The target is an acyl carrier protein from Actinomycetes.

Target sequence: MPVESRDTVVKEVTRYIQDELLNGDRSAGLTTGTPLLGWGILNSIDTARLVGFIRERFGVRVPPGHIVEKHFKNIECIADLVVALSEAGARTEPARGET

Starting minibinder sequence: SEEFVKRILKEELSKLESLFKKDGFYLDSVYEEYDDYKNLGVLYATFKDEDGEKLYINIAAEVDEEDPDEYELNSKIVSDEDNQ

Predicted structure:
């Protein structure tokens, strides 16, 4: 399965946060550099929902040790993580899915 | 009251547990503290996966002394070093 582009990940994660976690409320002025943890946009429940969305949408499983501020600080950092995990998974999983 | 605060904390923890279970995370340990003077309760929760990687979450509930039906619920993901 091809790795989604970083731009696609950025757009899809932004849409999810805006529509599902913020319930369409655009008053926060969300950008890809907006601090998600520091501004309280991601509490623990919403972070858990976002991790589930990443798995369902991109096929990427985020390990619990990677759910830390450096990776979840903002949308750009999340997208970098998703791309990195997707590329690592493609290399790590060939033995299980030799198709 | 302490029981009300603990109920709020356990409900929030249960929600987290249900969501994280879908990703193969499970609850490893829980520690509770309650401060009577502040009407503040804290849960220190650790989740882990089959590979042993861990996630640390602090859940706090504080009840307003002037309006006991009003409470503040906050949850924070913490690093391993900060969980001490």
């Amino acid at each position: 399965m091809p790795v989604e582009s970083r731009d696609t990940v950025v757009k899809e994660v932004t849409r999810y946060i805006q529509d599902e976690l913020l319930n369409g409320d655009r008053s926060a002025g969300l950008t890809t550099g907006t601090p998600l943890l520091g501004w309280g946009i991601l509490n623990s429940i919403d972070t858990a929902r976002l991790v589930g969305f990443i798995r369902e949408r991109f096929g990427v499983r985020v390990p619990p040790g990677h759910i830390v501020e450096k990776h979840f600080k903002n949308i750009e950092c999340i997208a970098d993580l998703v791309v990195a995990l997707s590329e690592a998974g493609a290399r790590t999983e060939p033995a299980r899915g030799e198709t | 009251s302490e029981e009300f605060v603990k109920r709020i904390l356990k409900e929030e923890l249960s929600k987290l547990e249900s969501l994280f279970k879908k990703d193969g995370f499970y609850l490893d340990s829980v520690y509770e503290e309650y401060d009577d003077y502040k009407n503040l309760g804290v849960l220190y929760a650790t989740f882990k996966d089959e590979d042993g990687e861990k996630l640390y979450i602090n859940i706090a509930a504080e009840v307003d002394e002037e309006d006991p039906d009003e409470y503040e619920l906050n949850s924070k993901i913490v690093s391993d070093e900060d969980n001490q």

All structures and binding effects described here are predictions from computed interfaces, not measurements.

The first design replaces K with P at position 15 and L with F at position 19 of the starting binder, which serves as the baseline until a design improves on it. As a result, much of the predicted affinity is lost. In the baseline, both residues lie in helix 1, K15 against target I45 and L19 against target I45, A48 and R49. The altered binder cannot be placed reliably, perhaps because proline disrupts the helix.

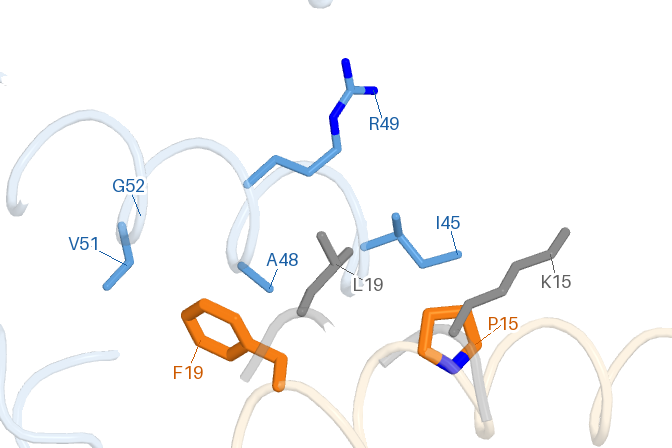
K to P at position 15 and L to F at position 19 near target I45, A48 and R49, with old side chains gray, new ones orange and target residues blue. Dashes in these pictures mark polar contacts in a single prediction; the text follows the consensus of the predictions, so the two can differ.

When D to L at position 23 and S to L at position 75 are modeled, the complex is destabilized. Binder D23, in helix 1, trades its salt bridge with target R55 for a leucine contact with target V51. In strand 4, L75 rests against target S44 and I45 but lacks serine's hydrogen bonds to S44. The new nonpolar contacts apparently do not repay the lost polar ones.

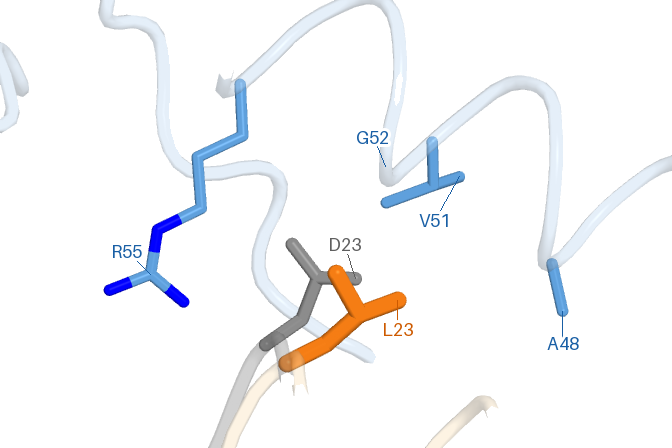
D to L at position 23, beside target V51 and R55.

If L to F at position 16 and K to M at position 76 are made, binding is likely to be far poorer. Binder L16 sits against target S44 and I45, and the backbone of K76 hydrogen-bonds to that same serine, as a methionine backbone also could. No dependable arrangement of the new complex emerges, so the contacts leave the loss unexplained.

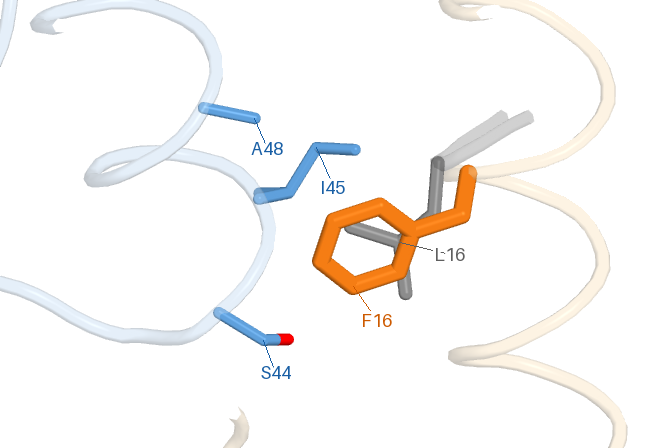
L to F at position 16, beside target S44, I45 and A48.

As a result of F to Y at position 25 and E to A at position 53, predicted affinity is essentially neither gained nor lost. In a binder loop, Y25 keeps the contacts with target P64 and I67, adds V62 and P63, and hydrogen-bonds to the V62 backbone. In strand 3, A53 still touches target P64 but loses glutamate's hydrogen bond to the G65 backbone. The two effects may cancel.

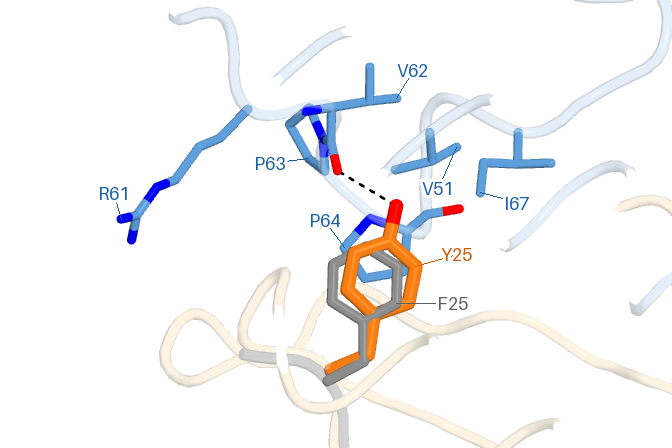
F to Y at position 25, beside target V62, P63, P64 and I67.

When F to I at position 25 and E to D at position 53 are modeled, the complex is stabilized. Binder I25 touches target P64 without reaching I67, while the shorter D53 retains both the P64 contact and the hydrogen bond to the target's G65 backbone. Smaller side chains may fit this target loop more comfortably, though neither can be credited alone. This design becomes the baseline. In it, binder D23 also touches target V51, and binder D49 lacks its earlier salt bridge with target R61.

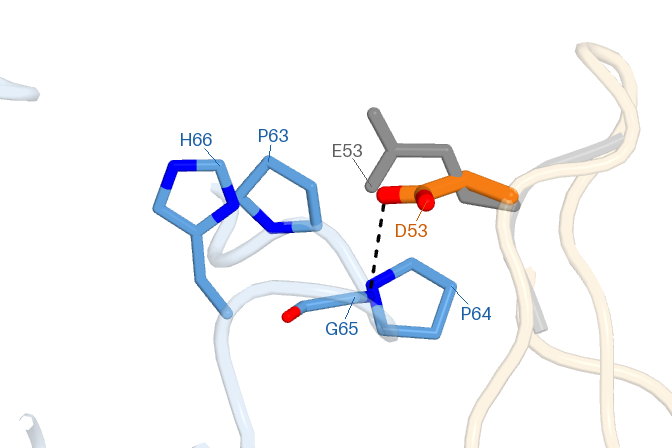
E to D at position 53, beside target P64 and G65.

With L to A at position 19 and I to E at position 25, binding is expected to be far poorer, and the model finds no convincing placement for the binder. Alanine probably cannot fill the space L19 occupies against target I45, A48 and R49, while glutamate puts a charge where I25 meets the nonpolar ring of target P64. Either could be responsible.

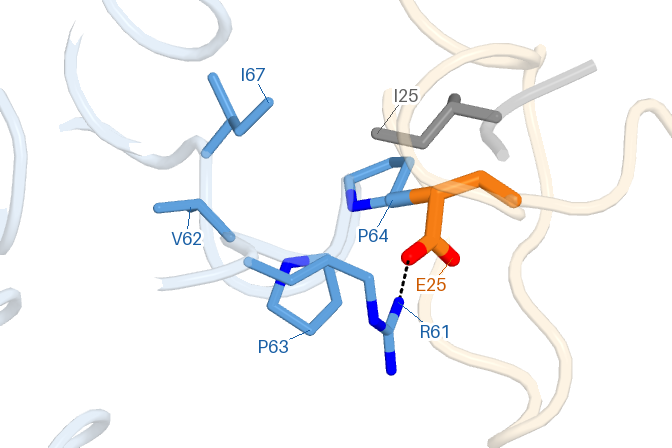
I to E at position 25, beside target P64 and I67.

As a result of F to S at position 20 and I to F at position 25, predicted affinity falls steeply. In the baseline, F20 in helix 1 lies against target A48 and I25 against target P64; the new geometry is too uncertain to read. Since the starting binder accommodates F25, losing the aromatic ring at position 20 is the likelier cause.

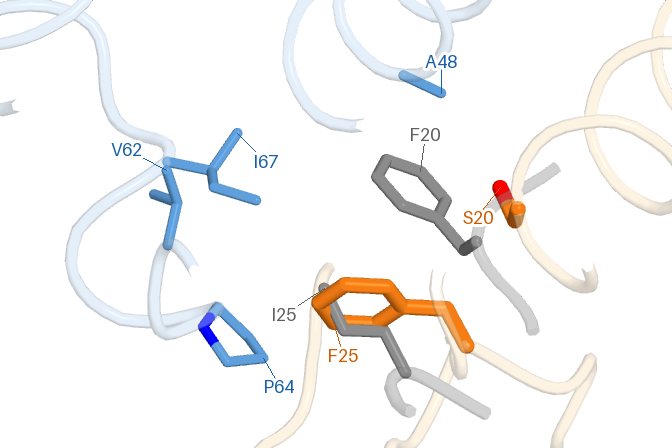
F to S at position 20 and I to F at position 25, near target A48 and P64.

Modeling L to F at position 19 with D to Q at position 23 destabilizes the complex. Binder F19 meets target I45, A48 and R49 just as leucine does, but neutral Q23 only grazes target V51, G52 and R55. The missing salt bridge to R55 plausibly explains the decline, even though binder D49 regains its bridge with target R61.

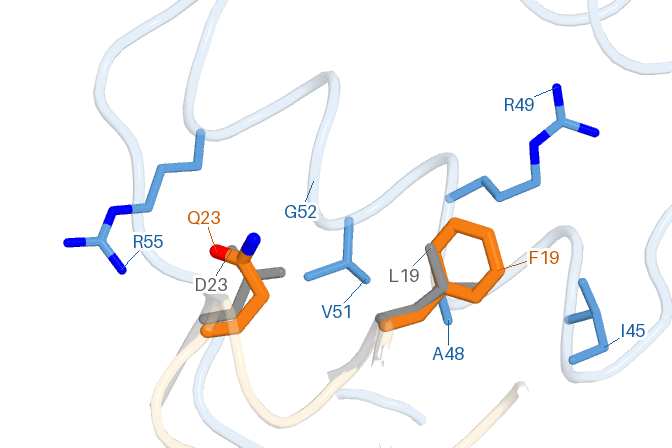
L to F at position 19 and D to Q at position 23, along target I45, A48, R49 and R55.

If L to A at position 55 and K to R at position 76 are made, binding is likely to be comparable. In strand 3, A55 keeps target P64 but lets go of I67, which binder F20 now touches. The backbone of R76 hydrogen-bonds to target S44, which K76 only brushes in this baseline, and binder I77 reaches target L37. These adjustments may make up for the smaller side chain. Neither replacement is kept.

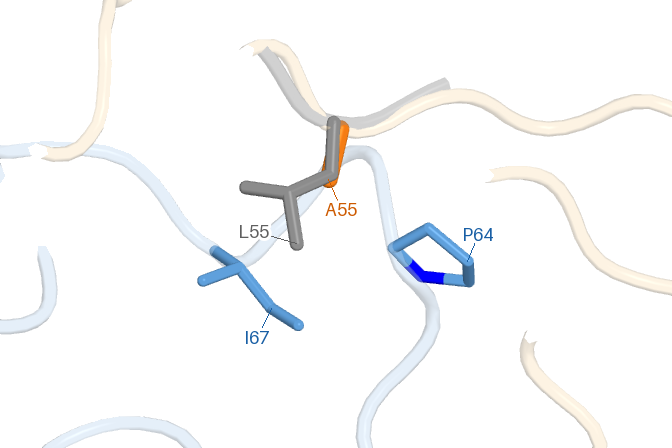
L to A at position 55, beside target P64 and I67.

As a result of E to K at position 12 and D to N at position 23, computed affinity is lost. Binder position 12, in helix 1, contacts target I45 with either charge. N23 is close to aspartate in shape and still touches target V51, but forms no salt bridge with R55. This suggests that the charge at position 23 matters.

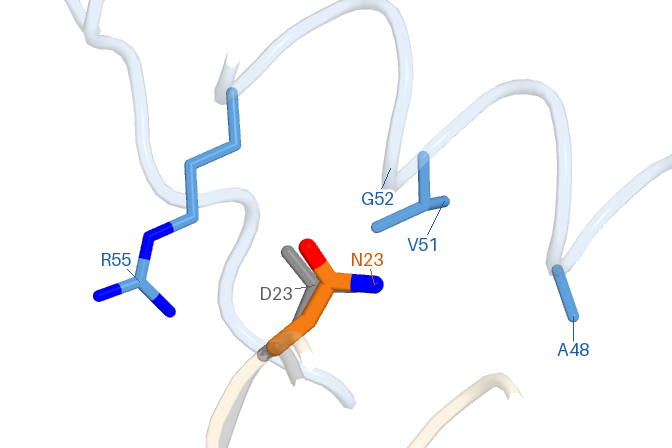
D to N at position 23, beside target V51 and R55.

When D to H at position 23 and I to V at position 57 are modeled, the complex is greatly destabilized. Binder H23 lies against target G52 and uses its own backbone to hydrogen-bond to R55, but the salt bridge and V51 contact are gone. In strand 3, the shorter V57 hardly reaches target S44, which I57 rests against. Losses at both sites may add up.

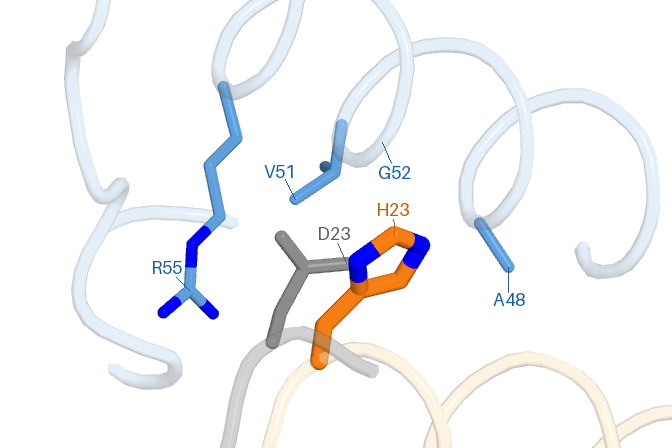
D to H at position 23, beside target V51, G52 and R55.

With E to Q at position 12 and Y to R at position 31, binding is expected to be about the same. Binder Q12 retains only a trace of glutamate's contact with target I45, and position 31, in strand 1, has no lasting target contact before or after. Loosening the I45 contact seems to cost little in this pairing.

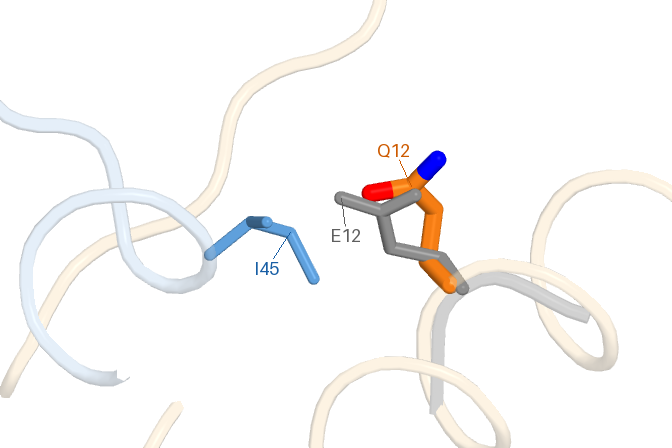
E to Q at position 12, beside target I45.

As a result of D to Y at position 49 and K to R at position 54, much of the predicted affinity is lost. In strand 2, Y49 keeps aspartate's contact with target P64 and adds P63 and a hydrogen bond to the V62 backbone. Binder position 54 skims target P64 and G65 either way. However, binder D53 loses its hydrogen bond to target G65, and binder D23 leaves target V51. The bulky tyrosine may gain its contacts by displacing others.

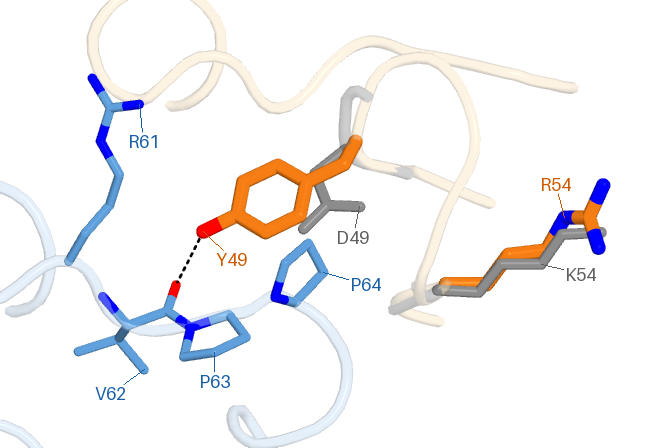
D to Y at position 49 and K to R at position 54, with target V62, P63 and P64.

When L to Y at position 16 and K to D at position 54 are modeled, the complex is less stable. Binder Y16 keeps target S44 and I45 and hydrogen-bonds to the I45 backbone, while position 54 stays marginal. New hydrogen bonds run from the binder backbone at K22 to target R55, and at S75 and I77 to target S44. Yet binder E12 and K15 come off target I45, and D23 off target V51, suggesting an unfavorable shift of helix 1.

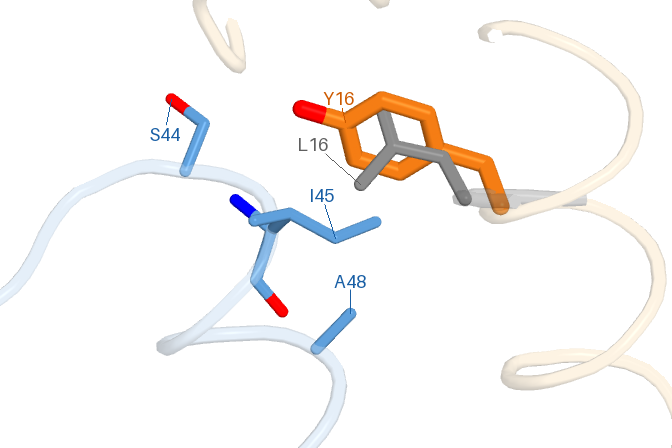
L to Y at position 16, beside target S44 and I45.

If D to W at position 23 and K to M at position 54 are made, binding is likely to be poorer. Binder W23 spreads over target G52, R55 and E56, while M54, like lysine, scarcely meets target P64 and G65. The broad ring seems a poor substitute for aspartate's salt bridge.

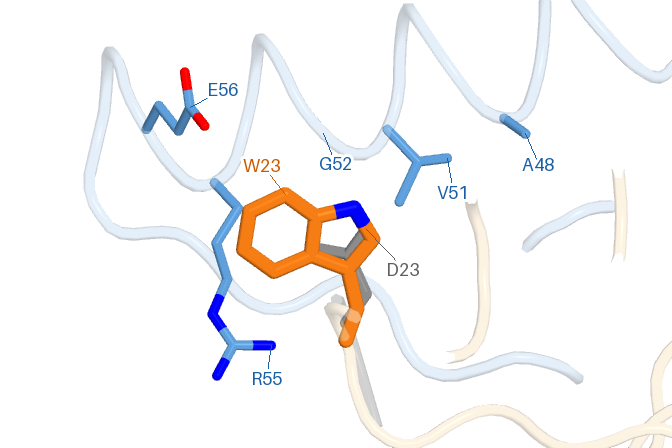
D to W at position 23, beside target G52, R55 and E56.

As a result of L to F at position 16 and D to E at position 23, predicted affinity is about unchanged. Binder F16 keeps target S44 and I45. E23 preserves the contact with target V51 and the R55 salt bridge, and its backbone hydrogen-bonds to target R61. Target S44 loses binder I57 and its former hydrogen bonds with S75, but now touches I77 and bonds to the S75 and I77 backbones. Keeping the negative charge probably explains the tolerance, and the baseline stands.

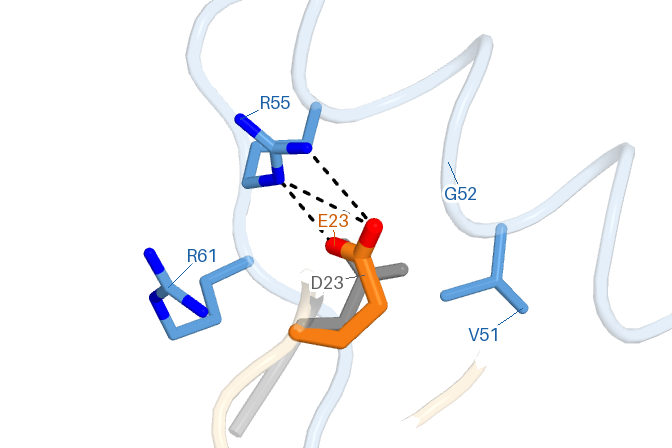
D to E at position 23, beside target V51, R55 and R61.

Modeling D to F at position 23 with I to L at position 57 destabilizes the complex. Binder F23 covers target V51, G52 and R55 but cannot form a salt bridge, and L57 makes only glancing contact with target S44. Again, nonpolar bulk does not appear to stand in for the charge pair.

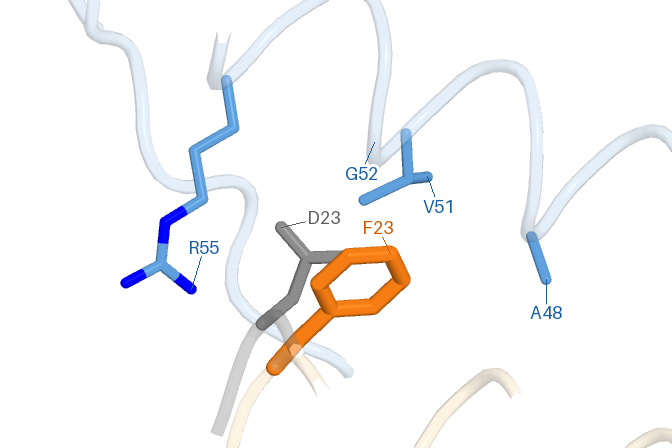
D to F at position 23, beside target V51, G52 and R55.

If F to L at position 4 and S to D at position 79 are made, binding is likely to be far better. Binder position 4, in helix 1, has no persistent target contact either way. Nor does S79, in a loop, whereas D79 hydrogen-bonds to the backbone of target E69. That bond may extend the interface, but it also brings like charges together, so the contacts do not fully explain a gain this large. Both replacements enter the baseline.

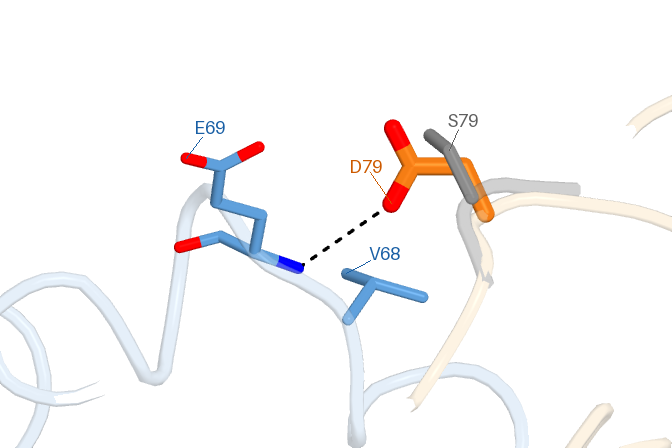
S to D at position 79, beside target V68 and E69.

As a result of I to V at position 8 and E to Q at position 12, predicted affinity is lost. Binder position 8, in helix 1, makes no regular target contact with either residue, and Q12 again loosens the contact with target I45. Because Q12 is tolerated in an earlier pairing, V8 may be disturbing the binder's own packing, though the contacts do not settle this.

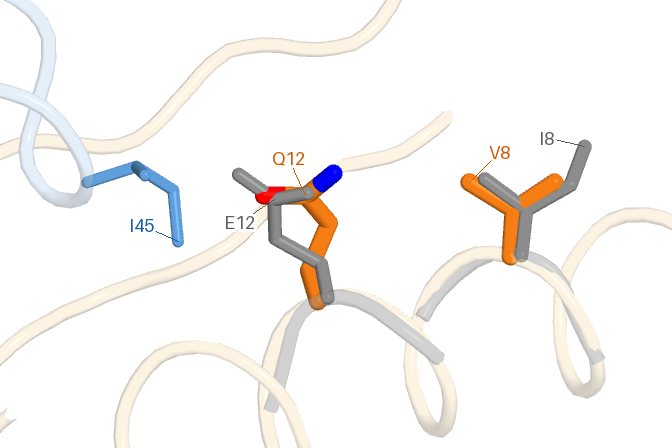
I to V at position 8 and E to Q at position 12, with target I45.

The best design overall carries F to L at position 4, F to I at position 25, E to D at position 53 and S to D at position 79. Its interface is modeled with confidence, and it is predicted to bind far better than the starting binder.

Final sequence: SEELVKRILKEELSKLESLFKKDGIYLDSVYEEYDDYKNLGVLYATFKDEDGDKLYINIAAEVDEEDPDEYELNSKIVDDEDNQ

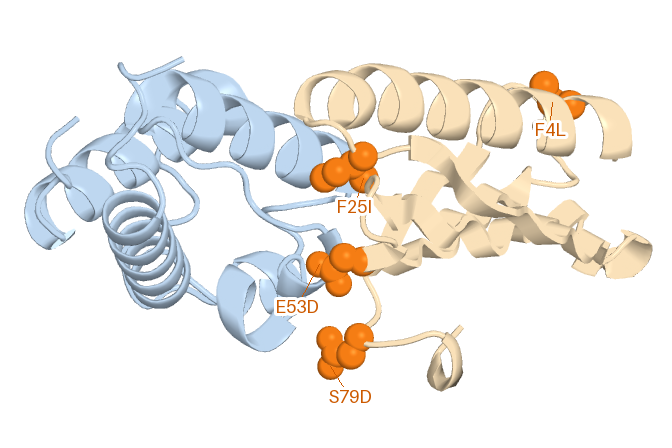
The whole final complex, with the target pale blue, the binder pale orange and side chains that differ from the start as orange spheres.

The predictions favor a binder that covers target I45 and A48 with sizeable nonpolar side chains, here L16, L19 and F20, flanked by E12 and K15. Their most consistent preference is an acidic residue at position 23, paired with target R55: glutamate is tolerated, while every design without an acid there fares worse. Target S44 is met by binder I57 and the hydrogen-bonding S75. Around target P64, G65 and I67, the favored combination is nonpolar I25, L55 and I77 with short, polar D49 and D53, the latter bonding to the G65 backbone. Binder D79, which reaches the backbone of target E69, is favored together with L4.

The predictions argue against proline within helix 1, small residues at positions 19 and 20, a charge at position 25, and tyrosine at position 16 or 49, where new contacts come at the expense of existing ones. Each of these is an inference from replacements made in pairs.